# A nanobody against an anti-sigma factor antagonist

The target is an anti-sigma factor antagonist from unclassified Acidobacteriota, possibly a single domain of the full protein.

Target sequence: MAQPRLELEKLAGSDGDRLILGLKGPLSVETVPNFIQTVRPERAAHLILEMSGVSFLDSAGVGALVQLFVHRRNKGQTFALAGLTHQGSAIIQVAGLRKLFPTYASSEEALASGNH

Starting nanobody (VHH): QVQLQESGGGLVQAGGSLRLSCAASGTGFTIIIMGWYRQAPGKEREFVAAILIHGVTDYADSVKGRFTISRDNAKNTVYLQMNSLKPEDTAVYYCAVKALNLSTYGIYFYWGQGTQVTVSS

Here is the predicted structure of the unmutated complex.
């Protein structure tokens, strides 16, 4: 079976309430369909994407992140990004979507914010 | 694909209030951001306020504390309550939205036709 160019790895999660998925590779027009197909079914109440391994993010990738946000919001589930690279942060800001996603410098910081 | 209809503009004296409305119609999209821009004669169009699908708001410094943006997601309608109006607020006000196309994942920007707000001294 051909290996996907974007890899997803479970970094943390317990009882299905909170899940951290680490992404490695480009999130772009070519990888978006598989990314959506893998992540959209996720049922964890709180999902954090660890993005430090995403060295390239294009407009299709941003659209996919928005689609996941909307999908999870409609189900009462949360969605956040952690560890955006400089390139990833810049494209989200240029798209005017910086305030749409909760974002954190790291997954550790994202987990700490949920302790209250 | 997305059509916008503004209403609520008009003539008002300084210190008065107006409420603008903008309804979005069409199918196959989800509206992520709804907002207002304005353009005074001889000036560039400028940002006024925006509200995201989850309720987070943003305001231009010049209107902060006087204008309140809100949205009704069931009706795809955004409102701008404008209080303590000043002559400097005189402009054509444009509704604008960013909508996610549900089949392509594209995010597209749409403009309304505009509604005139005139604030007399």

The site is a largely hydrophobic helical surface, including target G63, V66, Q67 and V70, beside a loop carrying target L97, K99 and L100. Numbering is sequential along each chain and follows no antibody scheme. Both chains have an L100.

All structures and binding effects here are computed, and none is a laboratory measurement. Each variant is built on the current lead, the best design so far, and compared with it.

## CDR2 and CDR3 across the site

Is the H54N variant an improvement over the starting design?

Prediction: Yes, an improvement. In CDR2, histidine lies against target F69 and L100 and hydrogen-bonds to the latter's backbone. Asparagine bonds to the target K99 backbone instead, while binder Y105 gains contact with target I36. A compact amide may suit the loop's exposed backbone. H54N is carried forward.

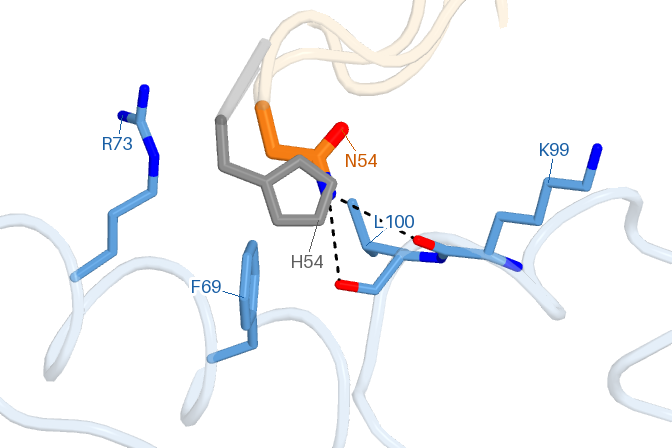
H54N near target F69, R73, K99 and L100, with the old side chain gray, the new one orange and target residues blue. Each close-up shows one of several predicted models, with close polar atoms joined by dashes; a bond that most other predictions lack is treated as absent in the text.

Does I107F leave binding affinity intact?

Prediction: Affinity actually increases. This CDR3 isoleucine touches target G63 and V66, and phenylalanine extends that contact to V62 and L97. Glycine has no side chain, so the ring probably fills room beside it. I107F joins the current lead.

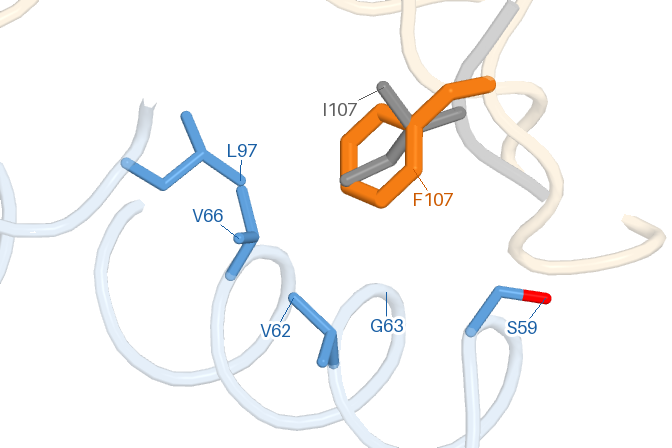
I107F with target S59, V62, G63, V66 and L97.

After L100R, does the binder hold the target more or less tightly?

Prediction: Much less tightly, it seems. The binder's CDR3 leucine rests on target G63, V66 and Q67, but with arginine no reliable binding arrangement emerges. Burying a charge on this patch is probably costly.

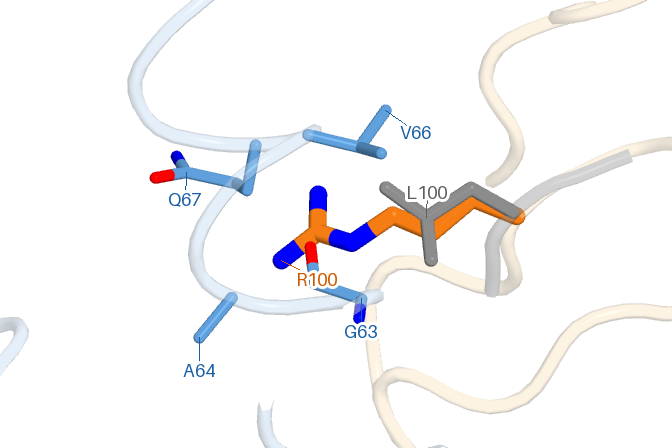
L100R, overlaid on the earlier design's pose, with target G63, A64, V66 and Q67.

How does predicted affinity change with L102T?

Prediction: It falls. The CDR3 leucine has no stable target contact, and threonine only grazes target Q67. Binder I33 gains target G96, but binder Y105 loses G63, F107 loses V62, and N54 loses a bond that the current lead makes to the target L100 backbone. The binder may settle differently.

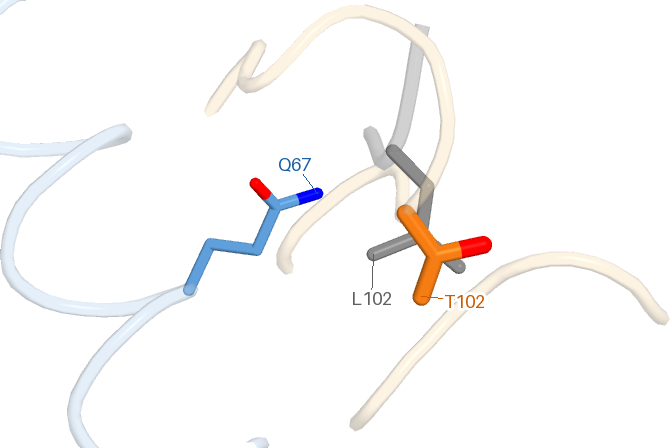
L102T beside target Q67.

## The helical face and its neighbours

Does the Y105W variant improve on the current lead?

Prediction: No, it is a large step backward. The CDR3 tyrosine spans target V32, I36, G63 and Q67, whereas the tryptophan variant finds no convincing placement. Its double ring may be too broad for the space.

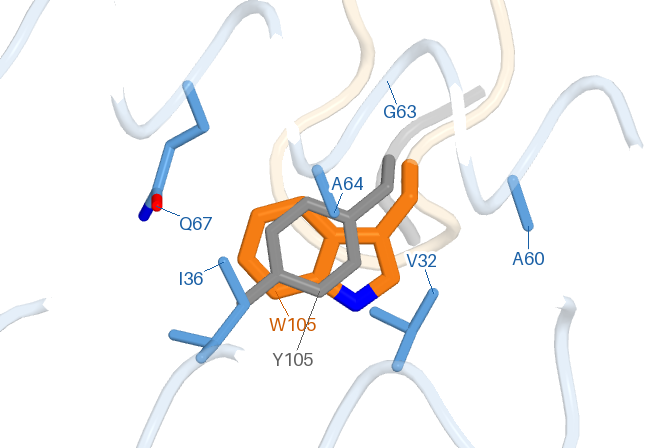
Y105W with target V32, I36, A60, G63, A64 and Q67.

Is affinity preserved with I32F?

Prediction: No, it drops sharply. Isoleucine in CDR1 sits against target V66, and phenylalanine leaves the modelled complex uncertain. Both are hydrophobic, so shape is the likelier problem.

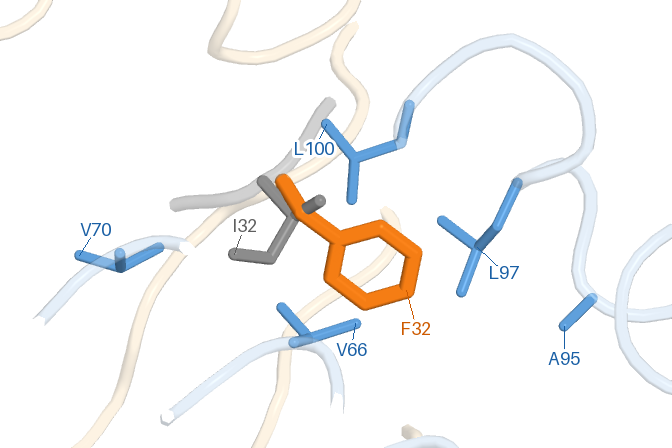
I32F with target V66, V70, A95, L97 and L100.

Does L100A make binding tighter or looser?

Prediction: Looser, it seems. Binder leucine covers target G63, V66 and Q67, while alanine just brushes V66. Binder Y105 and F107 also leave G63, despite gains at target G96 and K99. A methyl group probably leaves this space underfilled.

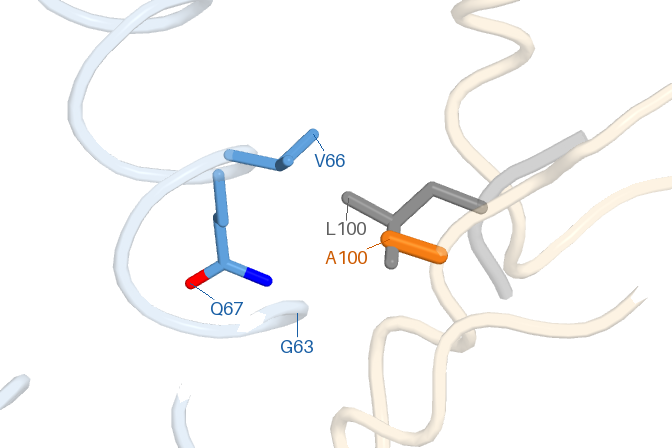
L100A with target G63, V66 and Q67.

What happens to predicted affinity with I32L+L52I+Y105K?

Prediction: It falls steeply. Binder I32 meets target V66, L52 in CDR2 meets target L100, and Y105 covers the helical face. The variant cannot be placed reliably. Trading the ring for a charge is a plausible cause, but the altered branching at 32 and 52 could also contribute.

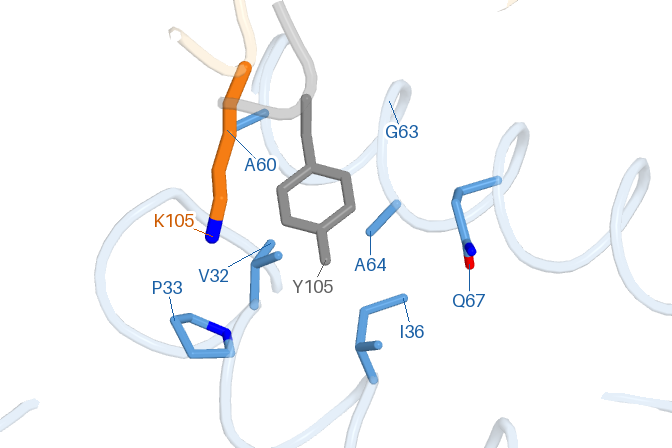
Y105K, overlaid on the earlier design's pose, with target V32, P33, I36, A60, G63, A64 and Q67.

Is the L100V variant a better binder than the current lead?

Prediction: No, it is a step backward. Valine keeps the binder leucine's contacts with target V66 and Q67 but misses G63, and binder N54 loses its hold on target L100. Hydrophobicity alone seems insufficient without leucine's reach and shape.

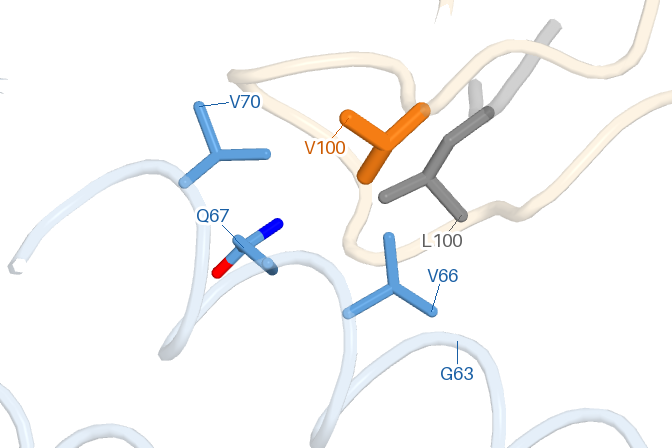
L100V with target G63, V66, Q67 and V70.

## The rim and the adjoining contacts

Does K98R leave affinity intact?

Prediction: No, affinity drops. Like the CDR3 lysine, arginine hydrogen-bonds to the target A95 backbone, and it also leans on that residue. However, binder N54, Y105 and F107 lose contact with target L100, G63 and V62, respectively. The bulkier tip may disturb the surrounding fit.

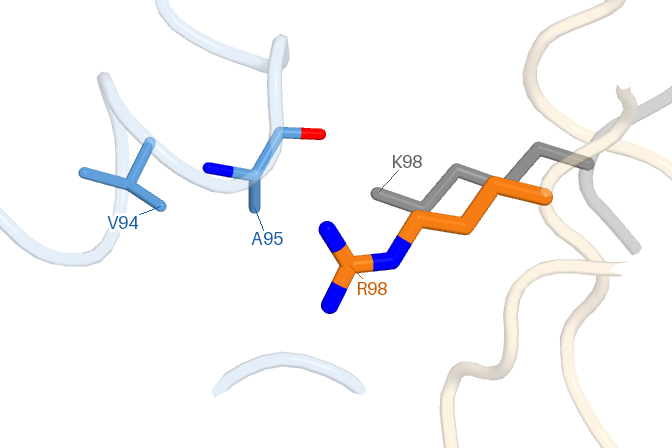
K98R near target V94 and A95.

After I31Y+F107I+Y108K, is the target bound more or less tightly?

Prediction: Less tightly, it seems. Binder positions 31 in CDR1 and 108 in CDR3 have no lasting target contact before or after. Isoleucine at 107 keeps target G63 but gives up V62, V66 and L97. Reversing the earlier I107F gain is the likeliest cause, though the other mutations may contribute.

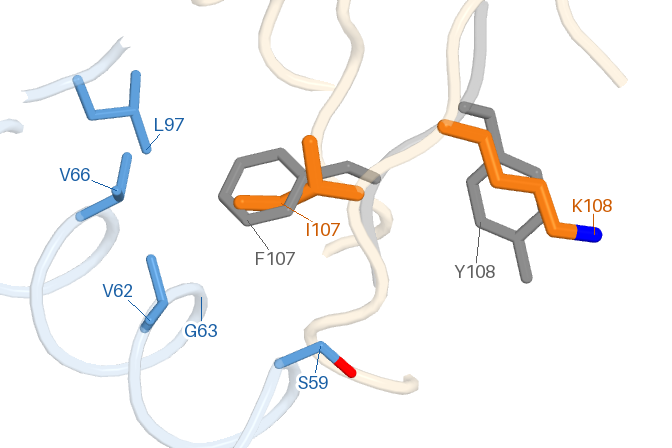
F107I and Y108K with target S59, V62, G63, V66 and L97.

How does predicted affinity respond to Y105S?

Prediction: It falls sharply. Serine hydrogen-bonds to target Q67 but surrenders tyrosine's packing on V32, I36, G63 and Q67. The polar bond apparently cannot replace the surface that the ring buries.

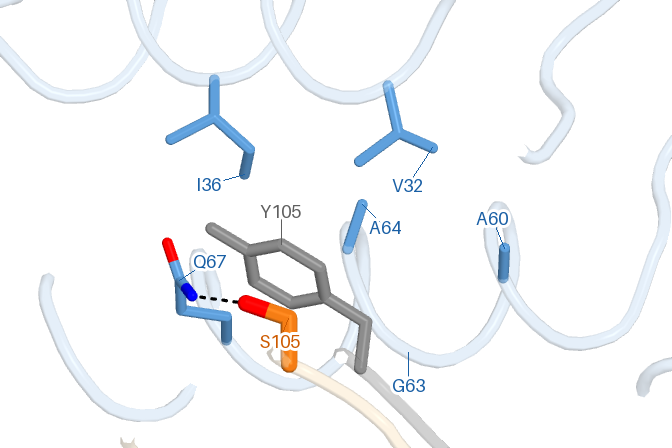
Y105S with target V32, I36, A60, G63, A64 and Q67.

Is the T30I+T57A+L102T variant an improvement over the current lead?

Prediction: Yes, an improvement. In CDR1, isoleucine keeps threonine's contact with target V70, offering a more hydrophobic partner. Position 57 in CDR2 stays clear of the target. Binder T102 makes a new backbone hydrogen bond to target Q67, and L52 gains target K99. L102T alone was unfavorable, so context appears to matter and no single mutation earns the credit. All three are kept.

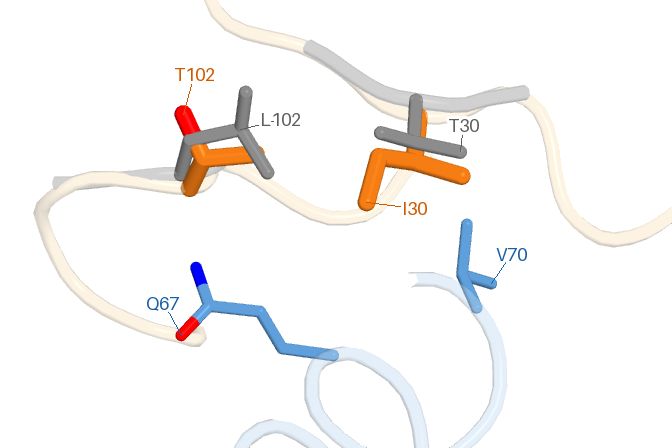
T30I and L102T with target Q67 and V70.

Does affinity hold up with N54Q?

Prediction: No, it drops. Glutamine retains the binder asparagine's bonds to the target K99 and L100 backbones and adds packing on F69 and R73. These contacts do not explain the loss, though a longer, more flexible side chain may cost more to hold in place.

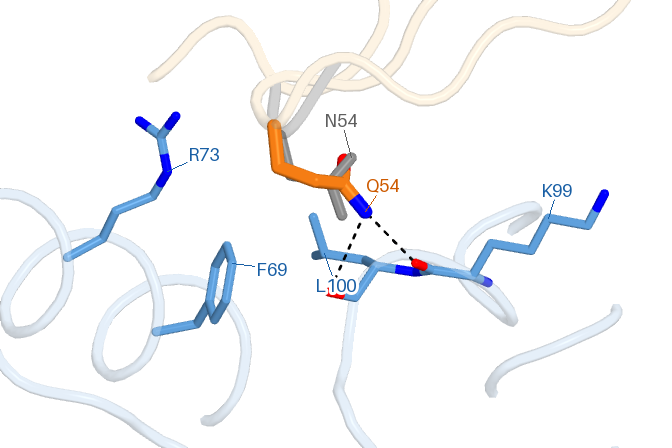
N54Q with target F69, R73, K99 and L100.

With I31F, is binding tighter or looser?

Prediction: Tighter, it seems. Neither side chain at this CDR1 position touches the target consistently, so contacts offer no explanation. An indirect effect on loop shape is possible. I31F enters the current lead.

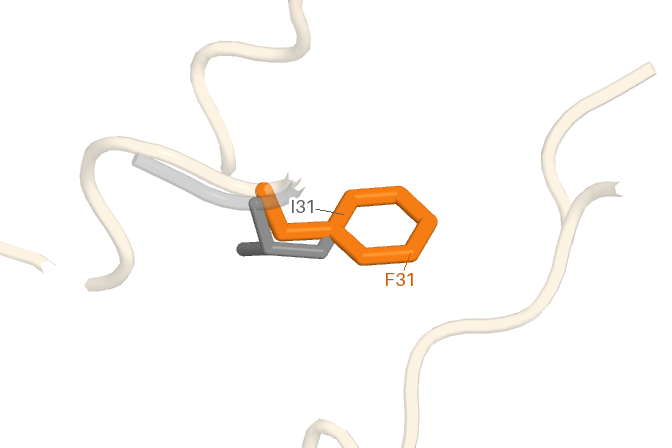
I31F, with no target residue close enough to be drawn.

What does V56L do to predicted affinity?

Prediction: It lowers it. In CDR2, both valine and leucine lie against target K99, whose hydrocarbon stem can accept a nonpolar neighbour. The larger side chain finds no new partner, and the contacts leave the decline unexplained.

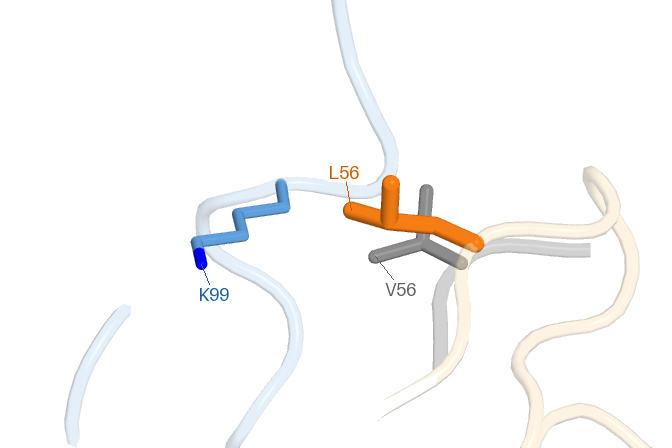
V56L beside target K99.

## CDR3 against the helices

Does the Y105R variant bind better than the current lead?

Prediction: No, it is a step backward. Binder tyrosine now covers target V32, I36, A60, G63, A64 and Q67. Arginine keeps V32 and G63 and hydrogen-bonds to Q67, but loses the rest. Its long stem seems only a partial substitute for the ring.

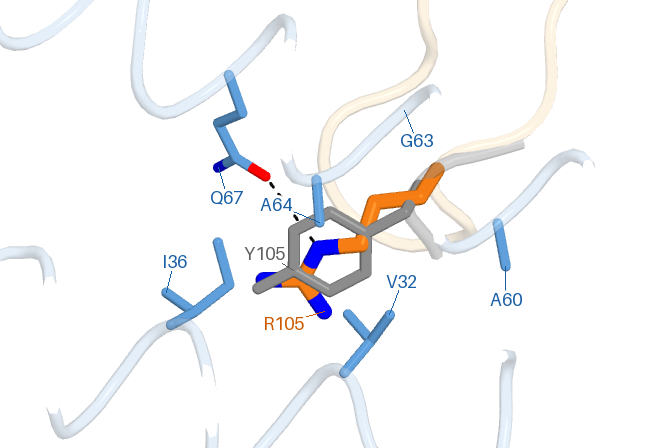
Y105R with target V32, I36, A60, G63, A64 and Q67.

Does L100E+Y105A+F107Y leave affinity intact?

Prediction: No, it drops steeply. The original binder side chains all converge on target G63, and the variant yields no dependable complex. It adds a charge, removes a ring and introduces a hydroxyl on a mostly nonpolar surface, so the blame cannot be apportioned.

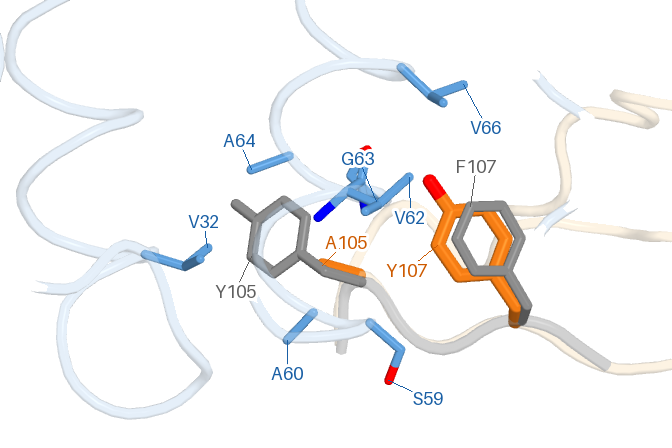
F107Y and Y105A, overlaid on the earlier design's pose, with target V32, S59, A60, V62, G63, A64 and V66.

After L100I, does the binder grip more or less tightly?

Prediction: Much less tightly, it seems. Isoleucine keeps the binder leucine's contacts with target G63 and V66 but loses Q67, while binder F107 trades target V66 for S59. Branching nearer the backbone may displace that ring, although these modest changes hardly account for so large a loss.

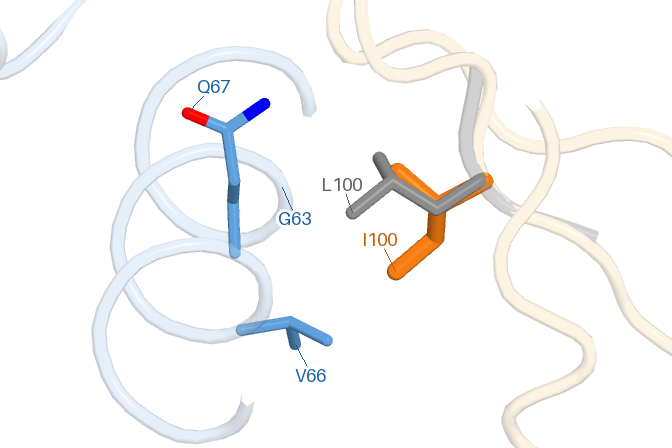
L100I with target G63, V66 and Q67.

## The whole interface

The best design carries T30I+I31F+H54N+T57A+L102T+I107F. It is predicted to bind far better than the starting nanobody, and its interface is modelled with confidence.

Final sequence: QVQLQESGGGLVQAGGSLRLSCAASGTGFIFIIMGWYRQAPGKEREFVAAILINGVADYADSVKGRFTISRDNAKNTVYLQMNSLKPEDTAVYYCAVKALNTSTYGFYFYWGQGTQVTVSS

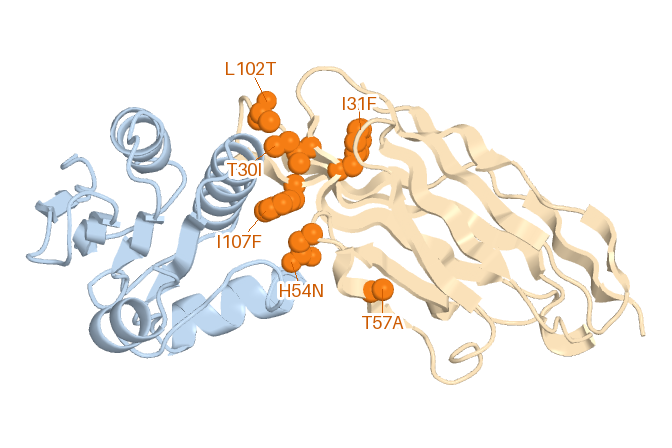
The final complex, with the target pale blue, the binder pale orange and side chains that differ from the start as orange spheres.

The predictions favor a closely fitted hydrophobic CDR3 around target G63. Binder position 100 prefers leucine against target V66 and Q67, position 105 prefers tyrosine reaching to V32 and I36, and position 107 prefers phenylalanine between V62 and L97. In CDR1, the favored design keeps I32 against target V66, L97 and L100, with I33 on L97 and I30 on V70.

Along the target's loop, the predictions favor asparagine at binder 54 and lysine at 98 for bonding to the backbone, with L52 and V56 against target K99. F31 helps for unclear reasons, and T102 is supported only in combination with I30 and A57.

The predictions argue against charged, smaller or differently branched side chains at binder 100, against replacing Y105 even with a larger ring, and against added bulk at 32, 54, 56 or 98. On this surface, shape appears to matter more than an extra contact.